The target site poses a mixed chemical problem. Nonpolar side chains (I6, L8, V69, L71) and the broad faces of Y20, Y80 and P82 lie among charged groups: R18 and R81 are positive, E67 and D84 negative. A binder must cover the greasy patches without stranding the charges. The target is an enhancer of rudimentary-domain-containing protein from Mucorales, and the binder is a small helical protein of 79 residues. Every structure and outcome described here was computed by a model; none was measured at the bench.

Target sequence: MTVHTILLTQKDQSPASRTYFDYETIASAMDNIAGLYEQKLQQENPRLGEIQYRAEDLFHFIDSHKEFVALVFDPSSSNYRPRDKEWIKQSLLRHFSNARSDPPQPRQQHQQQRSRGGGGYHRQSRRW

Starting binder sequence: QKYTWKDKRTMIKLFKIMINALKNDDLSKKIMMTLFNFFRDHIPDYDLSEEELDKMSDEEFKEVVIKLLEEEVKKLESQ

The predicted pose of the binder on its target:
Amino acid sequence: MTVHTILLTQKDQSPASRTYFDYETIASAMDNIAGLYEQKLQQENPRLGEIQYRAEDLFHFIDSHKEFVALVFDPSSSNYRPRDKEWIKQSLLRHFSNARSDPPQPRQQHQQQRSRGGGGYHRQSRRW
Amino acid sequence: QKYTWKDKRTMIKLFKIMINALKNDDLSKKIMMTLFNFFRDHIPDYDLSEEELDKMSDEEFKEVVIKLLEEEVKKLESQ
């Protein structure tokens, strides 16, 4: 079942900085929230290949926004639930740490074999 | 998956999401004001200042804002 997620952001006090995004899953939303920060890092440091950052750095980026809120679909009620910055931070922590707690099962996904900063990408690395 | 604010179907969906949240969730005043601020530029012809909205009780805010959003949804659906 998909958990459709709408992200509403306002970067600064200007109403022109308001925008929204939608994602078919909360996992995609979390990847793309980190991607917003990684894009900012690349823009600010265009000569560097890879810049490592911590979860706290991403959280500060979220906190620096005037507004940052998610509308997360709840299948049990068929309604979207508004979620604030603190909920989003906790969801990011869960999302990026899940690949390391895989039980030994025959049909497991290979999340425990994947490391962040995989070889083909010149992307920012997360230190979580 | 950035949306335009002029897409009528998307705006109806977002307004209905906000109406439902105001009716059914225990939202703080801060969250309610955040949500309203995203949509206020797309609700024409209301004459409430931010100060007036901020001074309202949570119950009064919900009642007023739900009415504004329901009227705008009805208008958009009738087009």

The starting binder met this surface with its N-terminal loop and first two helices. W5, T10 and L14 lay against the target's Y20, I17 against Y80, and A21, L27 and L35 against P82. On helix 2, T34 hydrogen-bonded to E67, and F38 covered L8, T9, Q10, R18 and E67. Two binder aspartates, D25 and D41, formed salt bridges with R81 and R18. Each trial below altered the running best, meaning the best design so far.

Trial 1 combined two replacements in the N-terminal loop, T to P at position 4 and K to D at position 6. Together they were predicted to stabilize the complex, and both were carried forward. P4 touched the target's Y20 only lightly, as T4 had, and position 6 had no lasting target contact before or after. Nearby, K2 lost its packing on T19 and Y3 its packing on Y20. The contacts therefore do not explain the gain, and the two replacements cannot be separated.

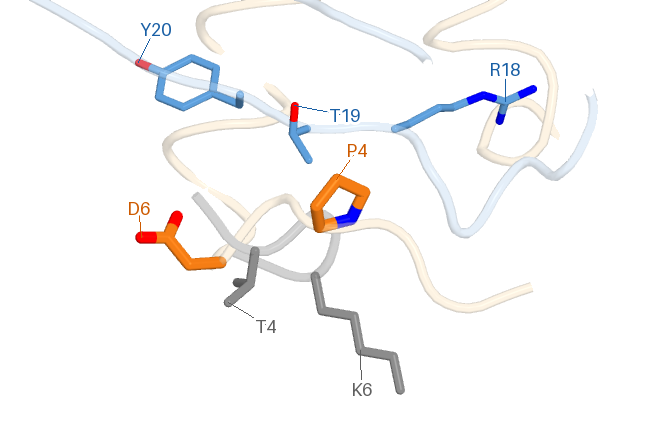
T to P at position 4 and K to D at position 6, with the old binder laid onto the new pose; old side chains are gray, new ones orange, and the target's R18, T19 and Y20 blue. In every panel, a dashed line is a polar contact in that particular model; the text counts only contacts that most of the models share.

Trial 2 made one replacement, A to S at position 21 on helix 1. The complex was predicted to be strongly destabilized, so the running best stayed as it was. A21 had rested against the target's P82. S21 kept that contact and added a hydrogen bond to the backbone of Y80, yet the new bond did not rescue the design. A likely reason is that a polar hydroxyl suits this nonpolar spot less well than a plain methyl group.

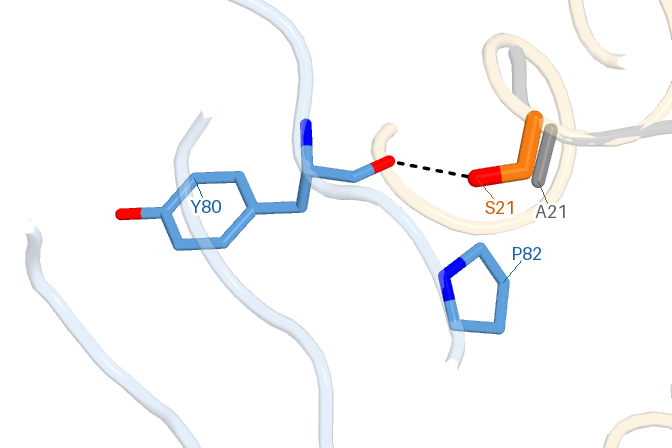
A to S at position 21, beside the target's Y80 and P82.

Trial 3 tested F to A at position 38 on helix 2. This was predicted to destabilize the complex greatly, and it was not kept. F38 had spread over the target's L8, T9, Q10, R18, E67 and V69, whereas with A38 the model no longer placed the binder with confidence. Alanine is probably too small to cover so wide a patch.

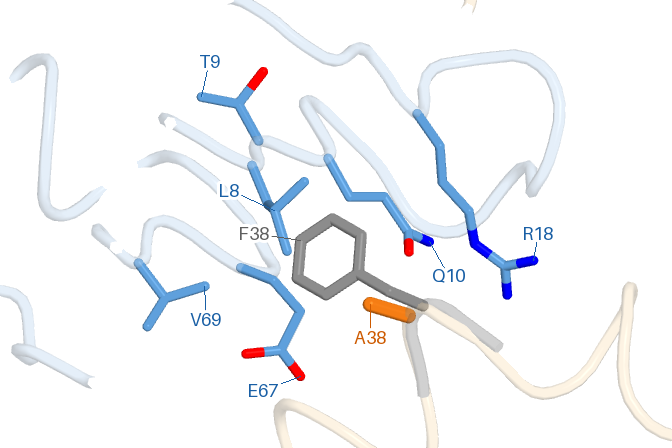
F to A at position 38, with the variant laid onto the earlier design's pose, near the target's L8, T9, Q10, R18, E67 and V69.

Trial 4 paired F to M at position 38 with D to Y at position 41, in the loop after helix 2. The pair was predicted to stabilize the complex and joined the running best. M38 still covered the target's L8, T9, R18 and E67, and its backbone hydrogen-bonded to R18, a role N37's backbone had played before. Y41 gave up the salt bridge D41 had made with R18 but packed against R18 and P15. F39 now reached L8, and H42 hydrogen-bonded to R18. Perhaps the added nonpolar contact outweighed the lost charge pair, though neither replacement was tried alone.

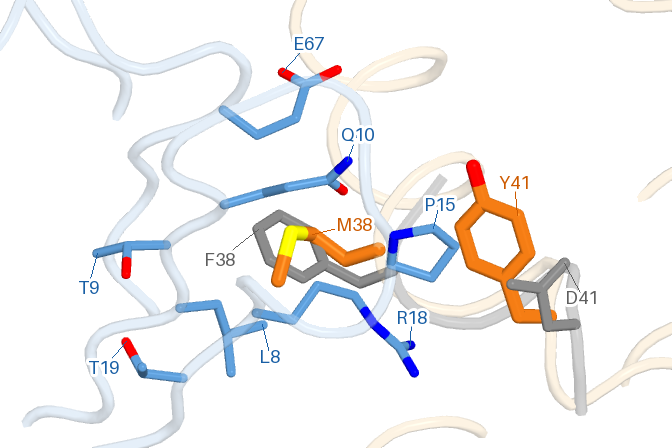
F to M at position 38 and D to Y at position 41, near the target's L8, T9, P15, R18 and E67.

Trial 5 replaced I with E at position 31 on helix 2. A large destabilization of the complex was predicted, and I31 was retained. I31 had packed against the target's D84. E31 instead formed salt bridges with R81 and R83 and touched P82, while P4 lost Y20, K13 lost Y80 and I17 lost L71. New charge pairs did not compensate, plausibly because a charged side chain is costly to bury where a nonpolar one had been.

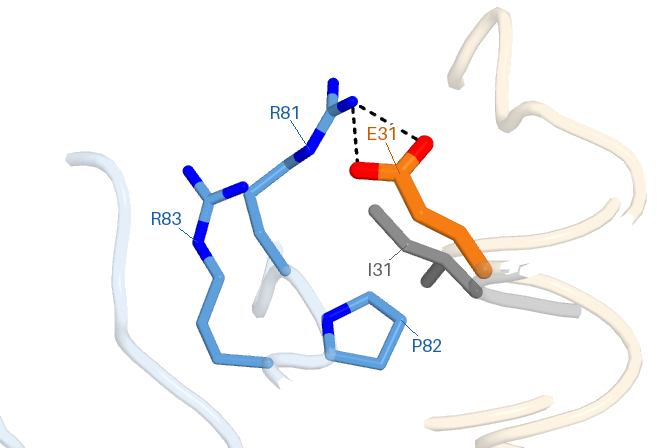
I to E at position 31, with the old binder laid onto the new pose, near the target's R81, P82 and R83.

Trial 6 joined Y to T at position 3, in the N-terminal loop, with I to F at position 17 on helix 1. The combination was predicted to destabilize the complex severely, and neither change was kept. Y3 had only grazed the target's R18, while I17 had packed on L71 and Y80. With both replaced, the binder had no confidently predicted placement. The larger phenylalanine may not have fitted where isoleucine did, but this pair cannot show which replacement was responsible.

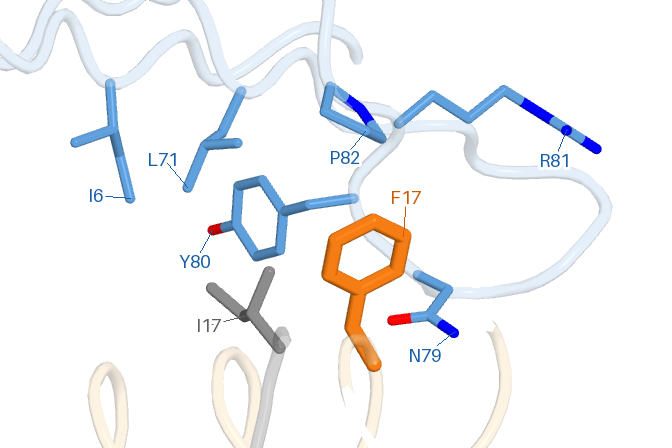
I to F at position 17, with the target's L71 and Y80 among the residues drawn.

Trial 7 brought together T to L at position 34 on helix 2 and H to D at position 42 in the following loop. The complex was predicted to be much less stable, and the running best was unchanged. T34 had hydrogen-bonded to the target's E67 and packed on E67 and V69; L34 lost that bond and lay against V69 and D84. D42 exchanged a hydrogen bond with R18 for a salt bridge. Leucine cannot satisfy E67 as threonine did, which may explain part of the loss, but the share due to position 42 is unknown.

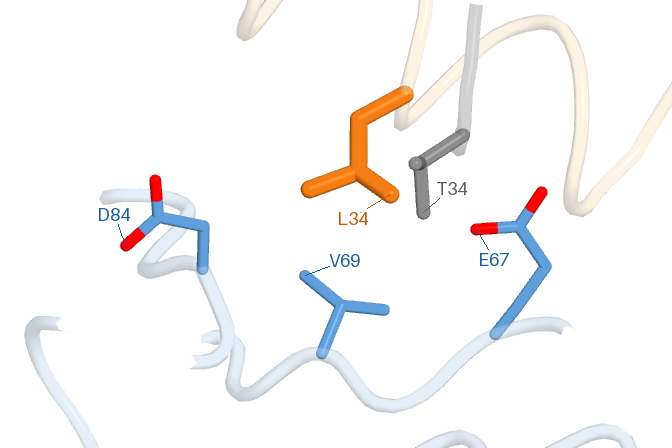
T to L at position 34, near the target's E67, V69 and D84.

Trial 8 changed F to W at position 36 on helix 2. It was predicted to stabilize the complex and was carried forward. Neither F36 nor W36 had a lasting contact with the target. Elsewhere, W5 gained packing on the target's L8 and Y20, and I31 gained packing on P82. The benefit may therefore have been indirect, through the binder's own packing, but the contacts do not establish this.

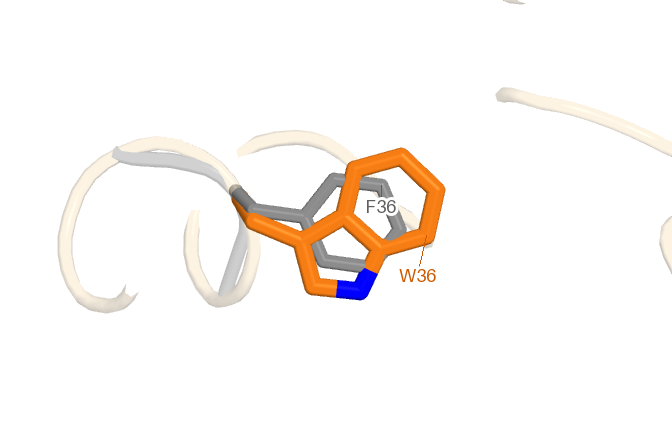
F to W at position 36, where no target residue is close enough to be drawn.

Trial 9 set K to R at position 30 beside I to E at position 31, both on helix 2. Together they were predicted to destabilize the complex strongly, and both were dropped. Position 30 had no lasting target contact in either form. I31 had packed on the target's P82 and D84, but E31 only brushed P82, this time without any salt bridge. The loss agrees with the earlier result for E31 alone: a charged group was a poor substitute for isoleucine's nonpolar surface.

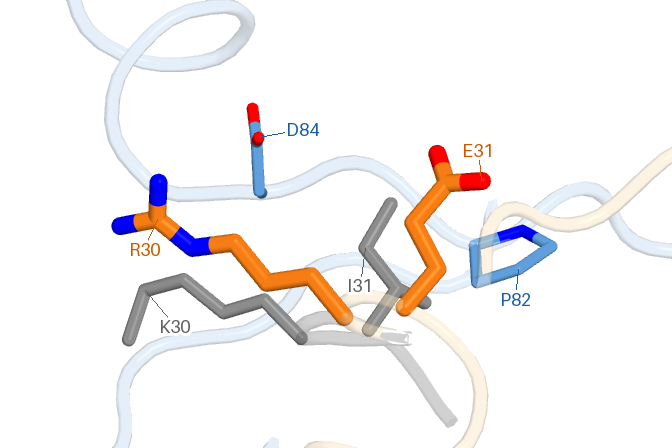
K to R at position 30 and I to E at position 31, near the target's P82 and D84.

Trial 10 combined A to S at position 21 with T to L at position 34. A large loss of stability was predicted for the complex, and neither replacement was adopted. S21 lost A21's packing on the target's P82 and made only slight contact with Y80. L34 kept V69 but lost both the hydrogen bond and the packing on E67. S21 alone had already been unfavorable; this pair does not reveal how much L34 added.

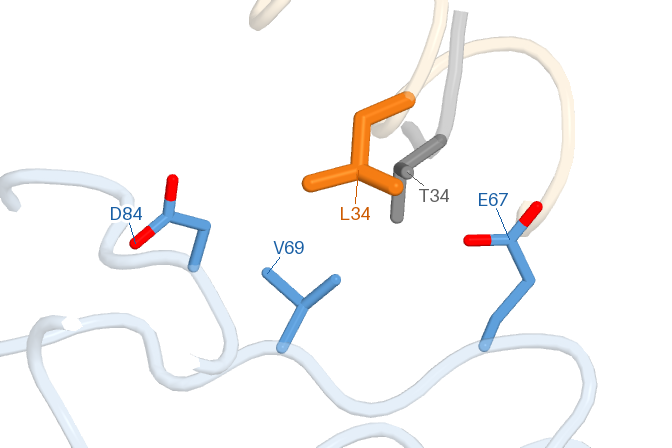
T to L at position 34, near the target's E67, V69 and D84.

Trial 11 paired W to L at position 5, in the N-terminal loop, with F to V at position 61 on helix 4. The two were predicted to destabilize the complex, and the running best stood. W5 had covered the target's L8, R18, T19 and Y20; L5 reached only R18 and Y20. Position 61 had no lasting target contact before or after. Leucine's smaller, non-aromatic side chain probably covered less of the site, though a contribution from V61 cannot be excluded.

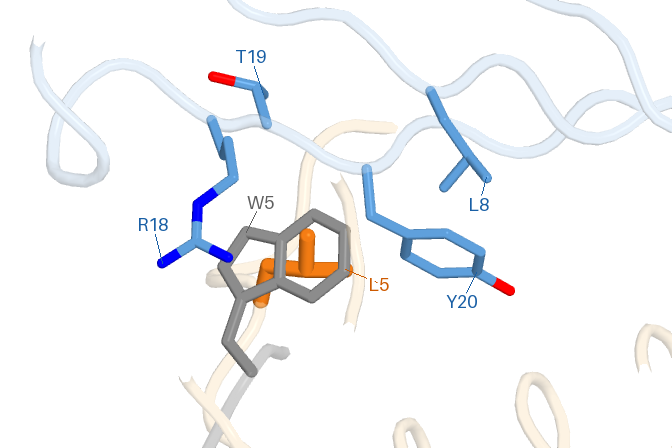
W to L at position 5, near the target's L8, R18, T19 and Y20.

Trial 12 replaced Q with S at position 1, at the start of the N-terminal loop. It was predicted to leave the stability of the complex about the same, and Q1 stayed. Q1 had no lasting target contact, and S1 merely grazed the target's Y20 and F21. W5 lost its packing on L8, T19 and Y20 in this model, yet the outcome barely moved, a caution against reading too much into every listed contact.

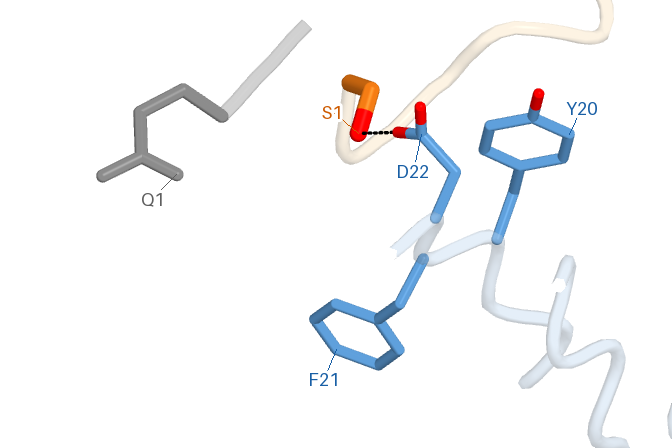
Q to S at position 1, with the old binder laid onto the new pose, near the target's Y20, F21 and D22.

Trial 13 put I to E at position 31 together with L to V at position 48, in a loop. The result was a strong predicted destabilization of the complex, and both were rejected. E31 again barely met the target's P82, where I31 had packed on P82 and D84. Position 48 had no lasting target contact in either form, and W5 lost L8, T19 and Y20. The outcome fits the result for E31 alone, although V48 was never tested separately.

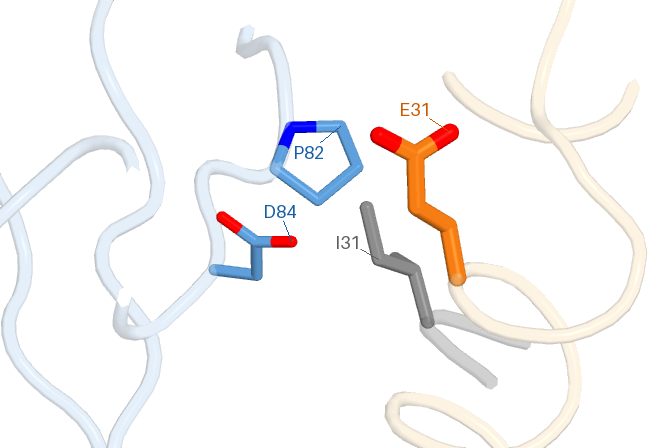
I to E at position 31, near the target's P82 and D84.

Trial 14 combined Q to S at position 1 with T to N at position 10 on helix 1. The pair was predicted to destabilize the complex, and neither was kept. T10 had packed on the target's Y20; N10 hydrogen-bonded to it instead, and the whole binder shifted. I17 then reached I6, and N20's side chain hydrogen-bonded to the backbones of S78 and Y80, but K13 lost Y80, L35 lost V69 and N37 lost its hydrogen bond to E67. Since S1 alone had been neutral, N10 is the likelier cause, perhaps because its more polar side chain suited the face of Y20 less well.

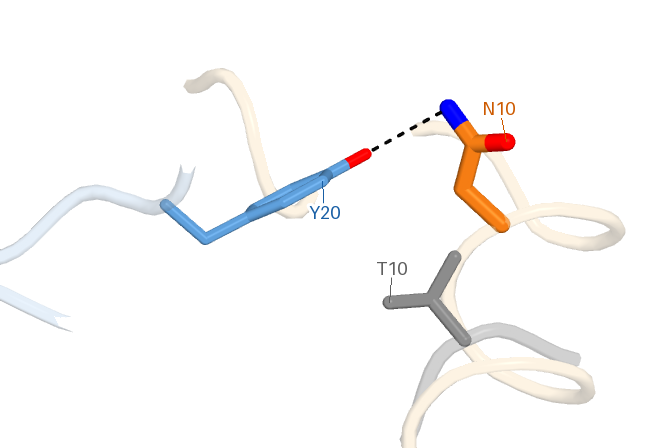
T to N at position 10, beside the target's Y20.

Trial 15 tested T to L at position 34 alone. It was predicted to destabilize the complex greatly, and T34 remained. L34 still packed on the target's E67 and V69 but lost the hydrogen bond to E67. K13 also lost Y80, I31 lost D84 and L35 lost V69. With no other replacement present, the loss belongs to L34, and the likeliest reason is that it left the charged E67 without its polar partner.

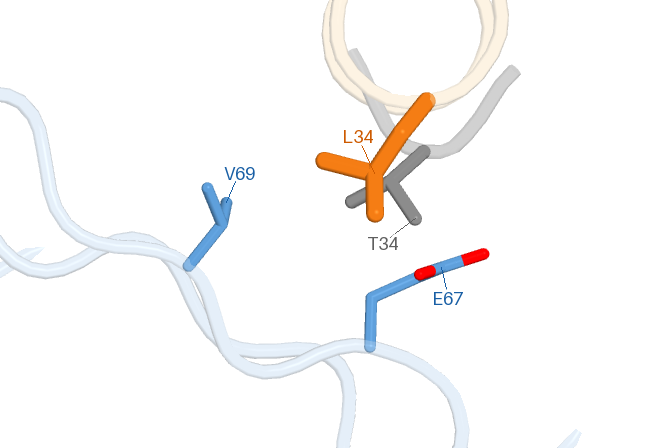
T to L at position 34, near the target's E67 and V69.

Trial 16 joined T to N at position 10 with T to L at position 34. Again the complex was predicted to be far less stable, and the running best held. N10 both packed on and hydrogen-bonded to the target's Y20, while L34 touched E67 and V69 without the hydrogen bond. The binder shifted much as it had with N10 before. The damage from L34 alone was already large, so any extra cost from N10 cannot be read here.

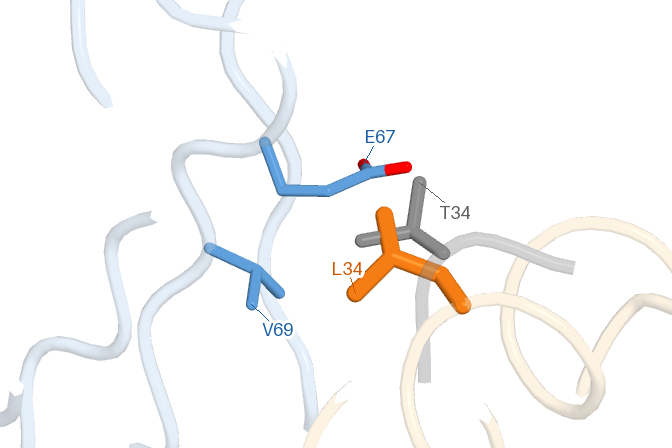
T to L at position 34, near the target's E67 and V69.

Trial 17 combined W to L at position 5 with T to L at position 34. The complex was predicted to be strongly destabilized, and neither change was taken up. L5 had no lasting contact with the target, where W5 had covered L8, R18, T19 and Y20. L34 packed on V69 and D84 but lost E67. Y3 gained Y20 and K30 formed a salt bridge with D84, without rescuing the design. L34 alone could account for a large loss, so the share from L5 remains open.

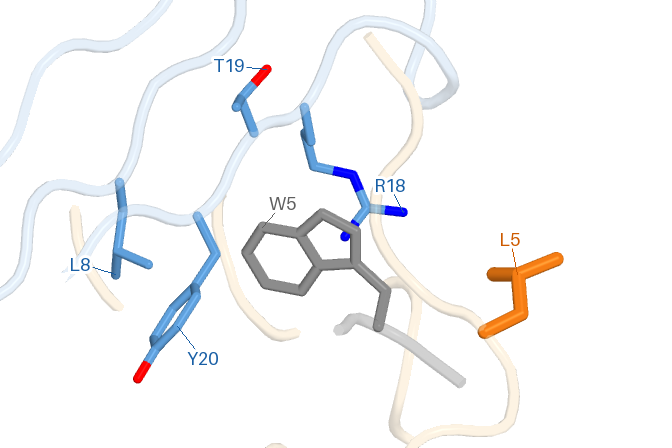
W to L at position 5, near the target's L8, R18, T19 and Y20.

The best design overall was the one reached in trial 8, carrying P4, D6, W36, M38 and Y41. It was predicted to form a far more stable complex than the starting binder, with a confidently modelled interface.

Final binder sequence: QKYPWDDKRTMIKLFKIMINALKNDDLSKKIMMTLWNMFRYHIPDYDLSEEELDKMSDEEFKEVVIKLLEEEVKKLESQ

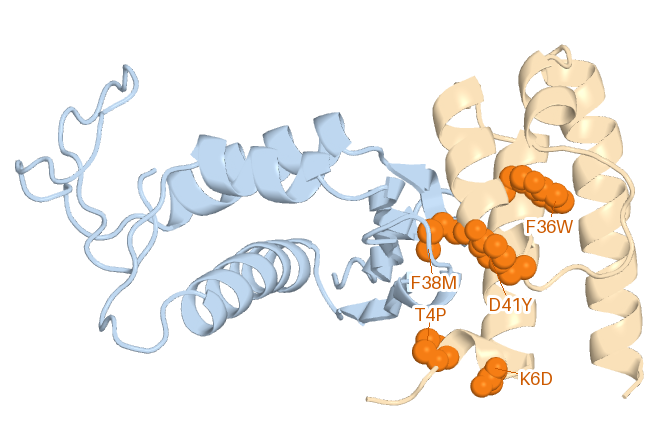
The whole final complex, with the target pale blue, the binder pale orange, and the side chains that differ from the start shown as orange spheres.

What the predictions favor is a binder that matches each patch in kind. Position 34 needs a small polar side chain: threonine packs on the target's V69 while hydrogen-bonding to E67, and leucine alone was highly unfavorable. Position 31 wants a nonpolar side chain against P82 and D84; glutamate failed there even when it found salt bridges. Position 21 favors alanine against P82, not serine. Position 38 needs a long or broad nonpolar side chain over L8, T9, R18 and E67; phenylalanine and methionine both served, but alanine did not.

Other lessons are less certain. Tyrosine at position 41, packed on P15 and R18, came with a gain, but only alongside M38. Tryptophan at position 5 appears better than leucine near L8 and Y20, and threonine better than asparagine at position 10, though both alternatives were tested only in company. Isoleucine at position 17 fits against L71 and Y80; the case against phenylalanine is clouded by its partner change. L14, N20, D25, L27 and L35 also make contacts in the final model, but were never varied.

The main things to avoid are charge or added polarity in the nonpolar contacts around P82, loss of the hydrogen bond to E67, and too small a side chain at position 38. A new hydrogen bond or salt bridge is not enough by itself to justify a replacement. Nor must a helpful change touch the target: W36 did not, and the reason for its benefit remains unsettled.